Variants of a minibinder against a glutamine amidotransferase domain-containing protein

Target sequence: MLRSLNILVVDNKSKHYQEIEDYLRKKGATIIKADPLKADIKKINFDIVGGAILTGGNDFLIEKKRKFNYNVIRFLNNKPILGICYGHEFLIEYYKGHLYHMKWRSQGFSYVQIIKSNSLVEKGKLSVYKGHSYATGILPEDLEDLAHSSDCEYEMIQHKSHPHFGVQFHPEMTKDGKIIFDNFLNLCRKRMI

Starting binder, 63 residues: MTEEEDKEYRKEFREAMREAFKLREEAGLTGILKLDVPPDPKNGRPTIRAILEEALKLIERLR

Here is the predicted structure of the unmutated complex.
């Protein structure tokens, strides 16, 4: 009998938090919510966490948010992590990549080309929602490029040895994008026990 | 655009970004490089020549 899957959701002030929470519950996950501006990292029981989602949000430069997200990545070194938009950017910087500011914000429904099949999604065109002003300029050596779009060269990444994934788009907002959540949860379940 | 053209664009993008962040580092600057990289009007992708030009302009303004 499999034990309950606990997903730590770090809410970086996502406009779409409720969509994420509702979908995870629908798929049978138990949610541990953390507000990086209020939560005490020492009170999180990482031993029972089966995986984590770092949500989109705002105010990327707030040191307290950055420090909290980096600690989550560090503590969950061997457990699946999905970074969404803002959370993707935290993963890029945690692994020593660099971001640049886009002159034109990427906003709205669009398509992403997945260039390599992986644990979360098959190679092909994916219909997504975008909403970001920063993009990856320097991809860290330890990360692998999985996707691009017409205005963003690094739409999806994975770590070469840790089960950590980032997406610059918002998978919670489209039917195609929700496939990523399904497969992320499956990855978490396979890695339990 | 062909797969070959796309691969070449991406190689040039990576090289230009690597050089831009090298210049920032040599100037003693840290943090997010606030480049205003314009899109290429023909395809919407970052204009590669602008990457280095905007980096040099930014560094000159900060000296």
């Amino acid at each position: 009998m499999l034990r309950s899957l606990n997903i730590l959701v770090v809410d970086n002030k996502s406009k779409h938090y409720q969509e994420i929470e509702d979908y995870l519950r629908k798929k049978g996950a138990t949610i541990i919510k953390a507000d990086p501006l209020k939560a005490d990292i020492k009170k999180i029981n990482f031993d029972i966490v089966g995986g984590a989602i770092l949500t989109g949000g705002n105010d990327f430069l707030i040191e307290k948010k950055r420090k909290f997200n980096y600690n989550v990545i560090r503590f969950l070194n061997n457990k699946p992590i999905l970074g969404i938009c803002y959370g993707h950017e935290f993963l890029i910087e945690y692994y020593k990549g660099h971001l640049y500011h886009m002159k034109w914000r990427s906003q709205g429904f669009s398509y992403v080309q997945i260039i390599k099949s992986n644990s979360l999604v098959e190679k092909g065109k994916l219909s997504v929602y975008k909403g970001h002003s920063y993009a990856t300029g320097i991809l860290p050596e330890d990360l692998e490029d999985l996707a691009h779009s017409s205005d963003c060269e690094y739409e999806m990444i994975q770590h070469k040895s840790h089960p950590h994934f980032g997406v610059q788009f918002h998978p919670e907002m489209t039917k195609d994008g929700k496939i990523i959540f399904d497969n992320f949860l499956n990855l978490c379940r396979k890695r339990m026990i | 655009m062909t797969e070959e053209e796309d691969k070449e664009y991406r190689k040039e993008f990576r090289e230009a970004m690597r050089e831009a962040f090298k210049l920032r580092e040599e100037a003693g600057l840290t943090g997010i490089l606030k480049l205003d990289v314009p899109p290429d009007p023909k395809n919407g992708r970052p204009t590669i020549r602008a990457i280095l030009e905007e980096a040099l302009k930014l560094i000159e303004r900060l000296r």

The site on this glutamine amidotransferase domain-containing protein consists mostly of strands and loops. The binder's first helix lies against the target's Tyr100, Gly137, Ile138, Asp145 and Glu153, and the long loop after that helix reaches the target's Phe60, Lys103 and Tyr134. Every binder residue discussed here is numbered 51 or lower, and every target residue 60 or higher. All structures and effects on binding are computed estimates, not measurements. Each mutant is made from and compared with the current lead, initially the starting binder.

Would F13N, M17F and R24M loosen the binder's hold? In the first helix, Phe13 rests on the target's Tyr100 and Glu153, Met17 rests on Tyr100 and Gly137, and Arg24 has no steady contact. Yes, a weaker hold is predicted, and the edits are dropped. Phe17 keeps the methionine's partners, but Asn13 has no lasting contact. Losing the ring at position 13 is a plausible cause, though that edit is not isolated.

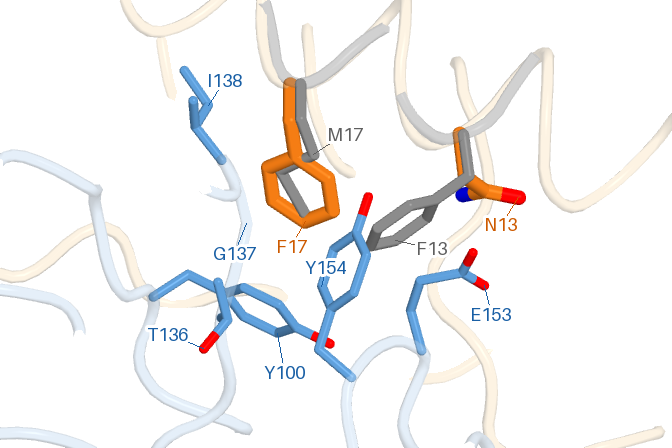
M17F and F13N near the target's Tyr100, Gly137 and Glu153, with old side chains gray, new ones orange and target residues blue. The close-ups each come from a single predicted structure, whose polar contacts are dashed; some don't hold up in repeat predictions, and the text doesn't count them.

After Y9F, F13Y and L33P, does the binder bind more or less avidly? Tyr9 touches the target's Glu153, Phe13 touches Tyr100 and Glu153, and Leu33 in the loop only grazes Tyr100 and His101. More avidly, by prediction, and this becomes the current lead. In a shifted pose, Pro33 sits against Tyr100 and makes a backbone hydrogen bond with His101. Tyr13 hydrogen-bonds to Tyr100, while Phe9 has no steady partner. Proline may brace the loop against the target's strand, but the three edits share the result.

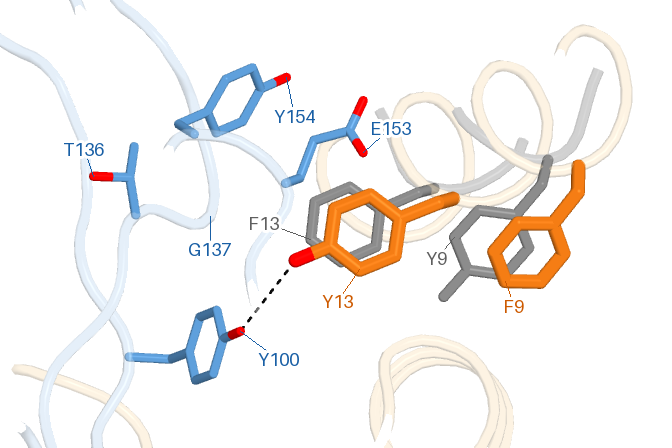
F13Y and Y9F near the target's Tyr100, Glu153 and Tyr154.

Is P39K, replacing a loop proline that leans on the target's Trp104, harmful or helpful to the complex? Very harmful, as modelled, so the proline stays. Lys39 merely brushes Ser150 and Asp151, and the binder's Pro46 leaves the target's Met102 and Ser106. The rigid proline probably helps shape this whole stretch of loop.

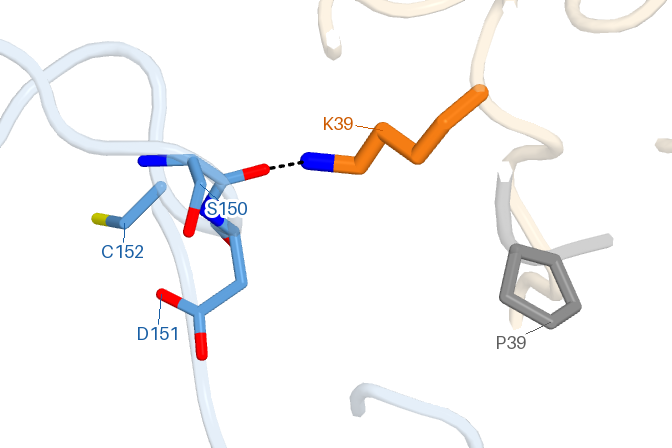
P39K near the target's Ser150, Asp151 and Cys152, with the old binder laid onto the new pose.

Would P46E and I48K compromise the hold? Pro46 in the loop lies on the target's Met102 and Ser106, and Ile48 in the second helix meets Ser150 through packing and a backbone hydrogen bond. Yes, the hold is expected to weaken, and neither edit is kept. Lys48 gains a salt bridge to Glu153, but Glu46 finds no stable partner. The new charge pair apparently cannot make up for what the old residues provide.

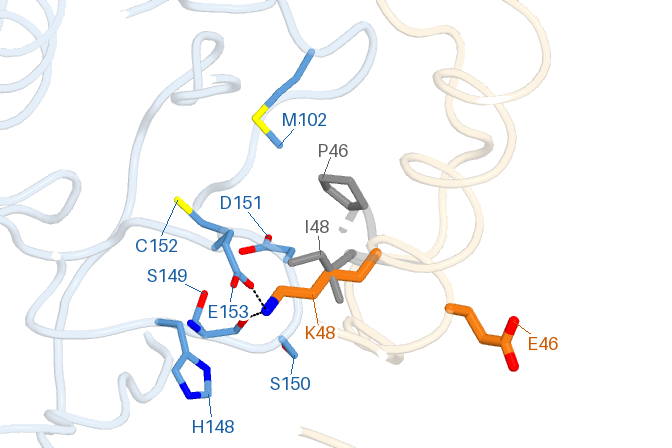
I48K and P46E near the target's Met102, Ser150, Asp151 and Glu153.

After Y13F, is binding more or less avid? Tyr13 hydrogen-bonds to the target's Tyr100 and presses on Glu153. More avid, the prediction suggests, making this the current lead. Phe13 keeps the Glu153 contact and gives up the hydrogen bond, and the binder's Lys34 settles on the target's His101. Perhaps the hydroxyl costs more to strip of water than its bond returns. The earlier gain therefore seems to come from Y9F, L33P or both.

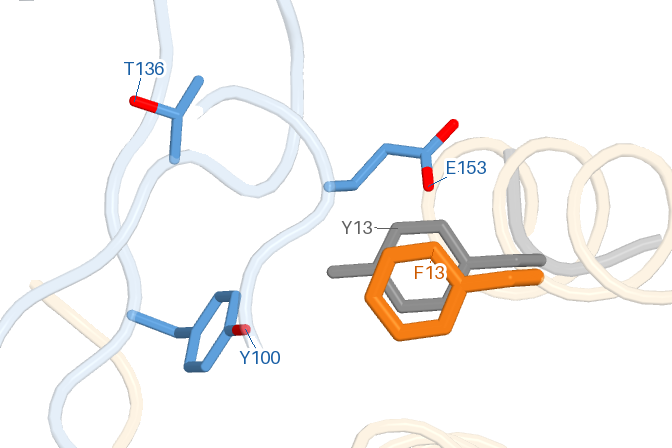
Y13F beside the target's Tyr100, Thr136 and Glu153.

Are R10N, K34H and G44Q harmful or helpful? Arg10 in the first helix touches the target's His148 and forms a salt bridge with Glu153. In the loop, Lys34 rests on His101 and Gly44 skims Arg105. The set is predicted to be very harmful and is discarded. The pose moves, Asn10 offers Glu153 only a hydrogen bond, and the binder's Arg14 also loses its bridge to that glutamate. His34 stays on His101, and Gln44 has no steady contact. Weaker charge pairing may explain part of the loss.

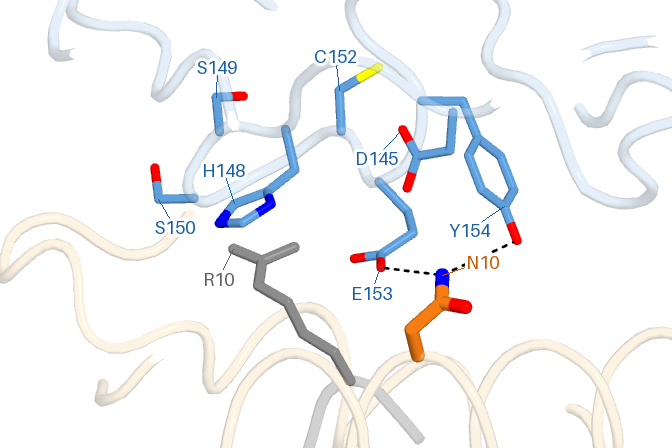
R10N near the target's Asp145, His148 and Glu153.

Would F13L and R14M weaken the grip? Phe13 touches the target's Glu153, while its helix neighbor Arg14 forms salt bridges with Asp145 and Glu153 and lies against Tyr154. Yes, the computed grip is far weaker, and the current lead stands. Leu13 makes no lasting contact, and Met14 hardly reaches Tyr154. Losing the ring and losing the positive charge could both matter at this acidic patch.

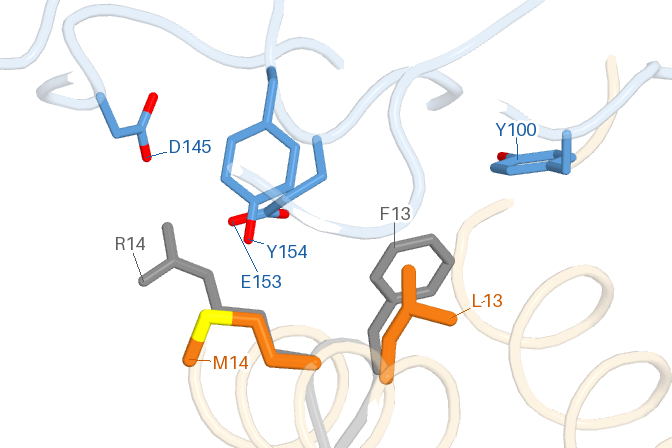
R14M and F13L near the target's Asp145, Glu153 and Tyr154.

After the loop edits V37L and P46K, does the binder bind more or less avidly? Val37 grazes the target's Trp104, and Pro46 nestles against Met102, Arg105 and Ser106. Much less avidly in the model, so both are dropped. Leu37 only brushes Lys103, and Lys46 falls out of contact. Since neither charge at position 46 holds the target, proline's shape may be what counts.

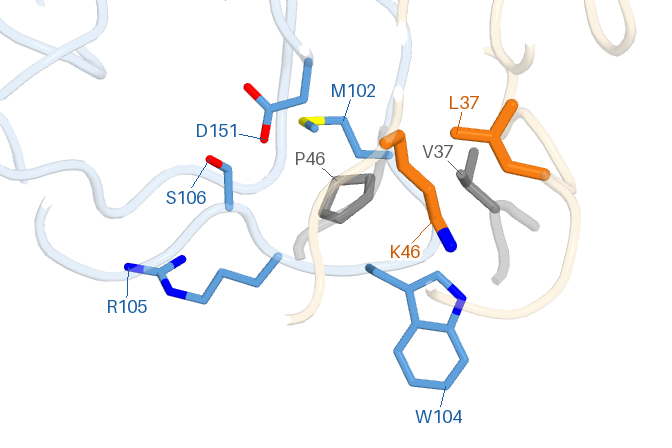
P46K and V37L near the target's Met102, Trp104, Arg105 and Ser106.

Is R24M alone, at a helix position with no steady target contact, harmful or helpful? Neither; it is predicted to be roughly neutral and is not carried forward. Met24 also stays clear of the target, which probably explains the result, although the pose shifts and the binder's Ile32 changes partners.

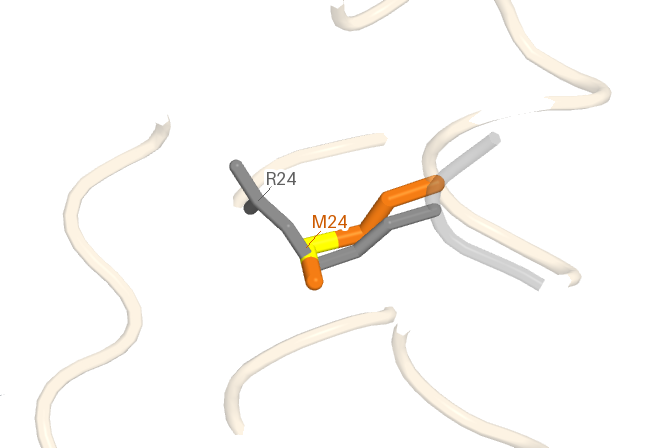
R24M, with no target residue close enough to be drawn.

Would T47S compromise the hold, given that this loop threonine lightly touches the target's Ser150 and Asp151? Unlikely; the modelled hold stays about the same, and the current lead is retained. Ser47 skims the same pair, suggesting that threonine's methyl group contributes little.

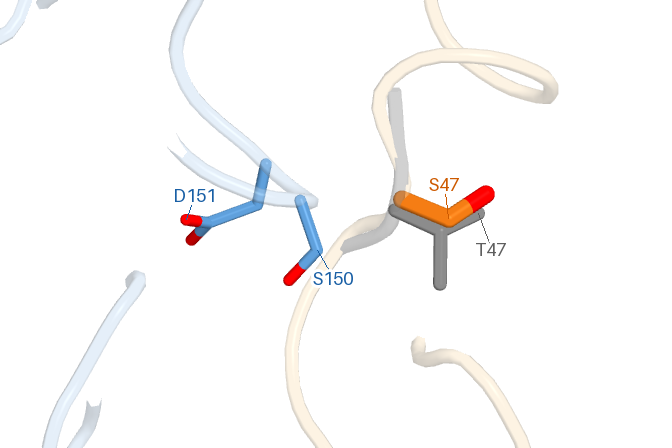
T47S beside the target's Ser150 and Asp151.

After R18E and P33A, is binding more or less avid? Arg18 in the first helix just reaches the target's Ile138, while Pro33 lies on Tyr100 and bonds to the backbone of His101. Far less avid, by prediction, and the pair is set aside. Glu18 rests on Ile138, and Ala33 makes backbone bonds with Leu99 and His101 but leaves Tyr100. The pose shifts, breaking the salt bridge from the binder's Arg14 to Glu153. A looser loop or an added negative charge near an acidic surface could be responsible.

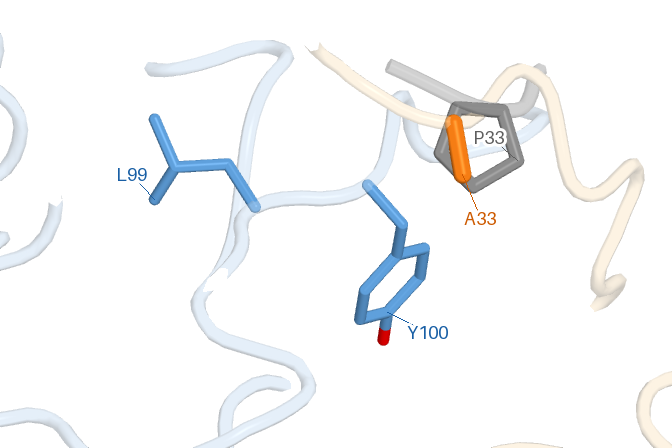
P33A beside the target's Leu99 and Tyr100.

Is F21Q harmful or helpful, where the first helix sets a ring against the target's His98 and Ile138? Harmful, as computed, so Phe21 stays. Gln21 touches the same residues, but the pose moves and the binder's Leu35 loses its backbone bond with the target's Lys103. A flexible polar amide probably covers this patch less well than a broad hydrophobic ring.

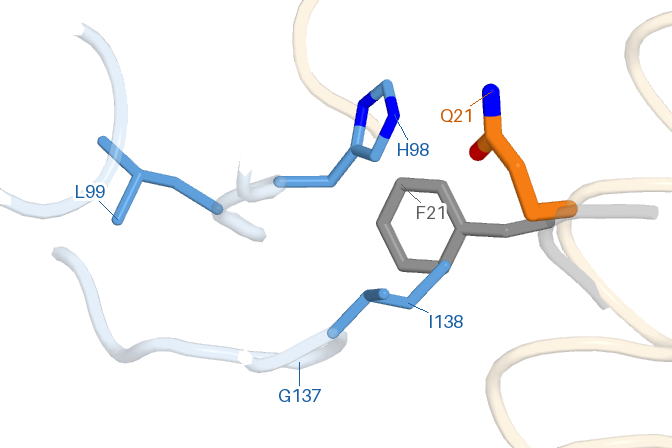
F21Q near the target's His98, Gly137 and Ile138.

Would F21L, D36W and I51H loosen the hold? Phe21 covers the target's His98 and Ile138, Asp36 in the loop grazes Lys103, and Ile51 in the second helix touches Tyr100. Yes, a large loss is predicted, and none is kept. Yet Leu21 retains both partners, Trp36 lies on Lys103, and His51 hydrogen-bonds to Tyr100 and the Asp151 backbone. The binder's Arg45 and Pro46 lose some packing, but the contacts do not readily explain so large a drop.

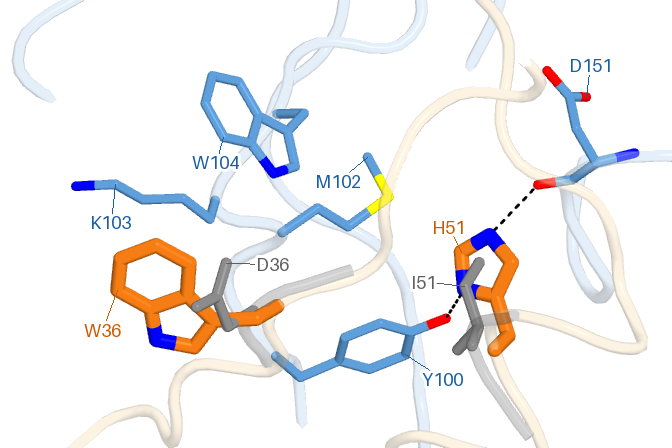
I51H and D36W near the target's Tyr100, Lys103 and Asp151.

After R24M and K34E, does the binder bind more or less avidly? Arg24 has no steady partner, and Lys34 in the loop rests on the target's His101. More avidly, the model suggests, and this becomes the current lead. Glu34 touches both His101 and Lys103 in a shifted pose, while Met24 remains out of contact. Because R24M alone looks neutral on the same lead, K34E probably supplies the gain. A negative charge should suit the target's Lys103 better than another lysine does, although no salt bridge appears between them.

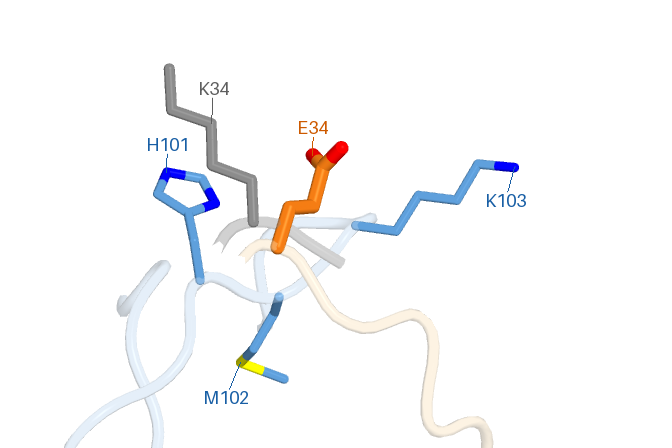
K34E beside the target's His101, Met102 and Lys103.

Are D6V, I32L and P46Y harmful or helpful? Asp6 in the first helix skims the target's Ile115 and His148. In the loop, Ile32 fits among Phe60, Leu99, Tyr100, His101 and Tyr134, and Pro46 now lies along Ser150 through Glu153. Very harmful, by prediction, so the current lead remains. Val6 only grazes His148, Leu32 loses His101, and Tyr46 has no lasting contact. The missing proline is again a suspect, though the altered branching at position 32 may contribute.

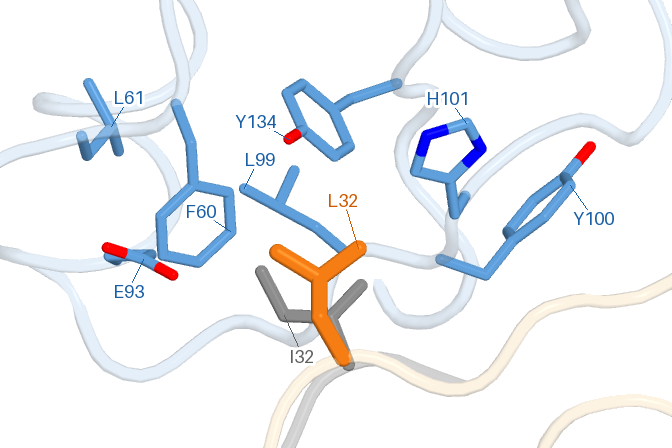
I32L among the target's Phe60, Leu99, Tyr100, His101 and Tyr134.

Which design ranks best overall? It is the one carrying Y9F, R24M, L33P and K34E, which is predicted to bind far better than the start and has a confidently modelled interface.

Its sequence: MTEEEDKEFRKEFREAMREAFKLMEEAGLTGIPELDVPPDPKNGRPTIRAILEEALKLIERLR

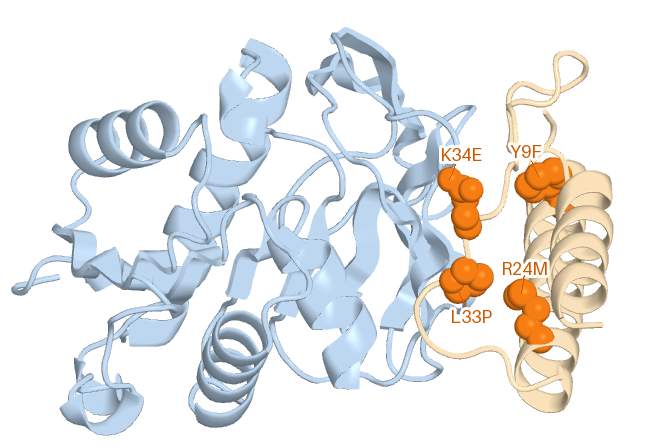
The final complex, with the target pale blue, the binder pale orange and side chains that differ from the start as orange spheres.

What does this target want from a binder? Along the first helix, the predictions favor phenylalanine at position 13, by the target's Glu153 and Tyr154, and at position 21, over His98 and Ile138. Between them, Met17 covers the target's Tyr100 and Gly137. Arginines at positions 10 and 14 seem to suit the acidic patch of Asp145 and Glu153, though neither is tested alone.

In the loop, the predictions favor hydrophobic Ile32 near the target's Phe60 and Tyr134, glutamate at position 34 near Lys103, and prolines at positions 33, 39 and 46. Of those prolines, only Pro39 is tested on its own. Positions 24 and 47 tolerate the edits tried. The predictions argue against replacing the loop prolines, making the helix rings at 13 and 21 smaller or more polar, and assuming that an extra hydrogen bond or salt bridge will repay lost packing.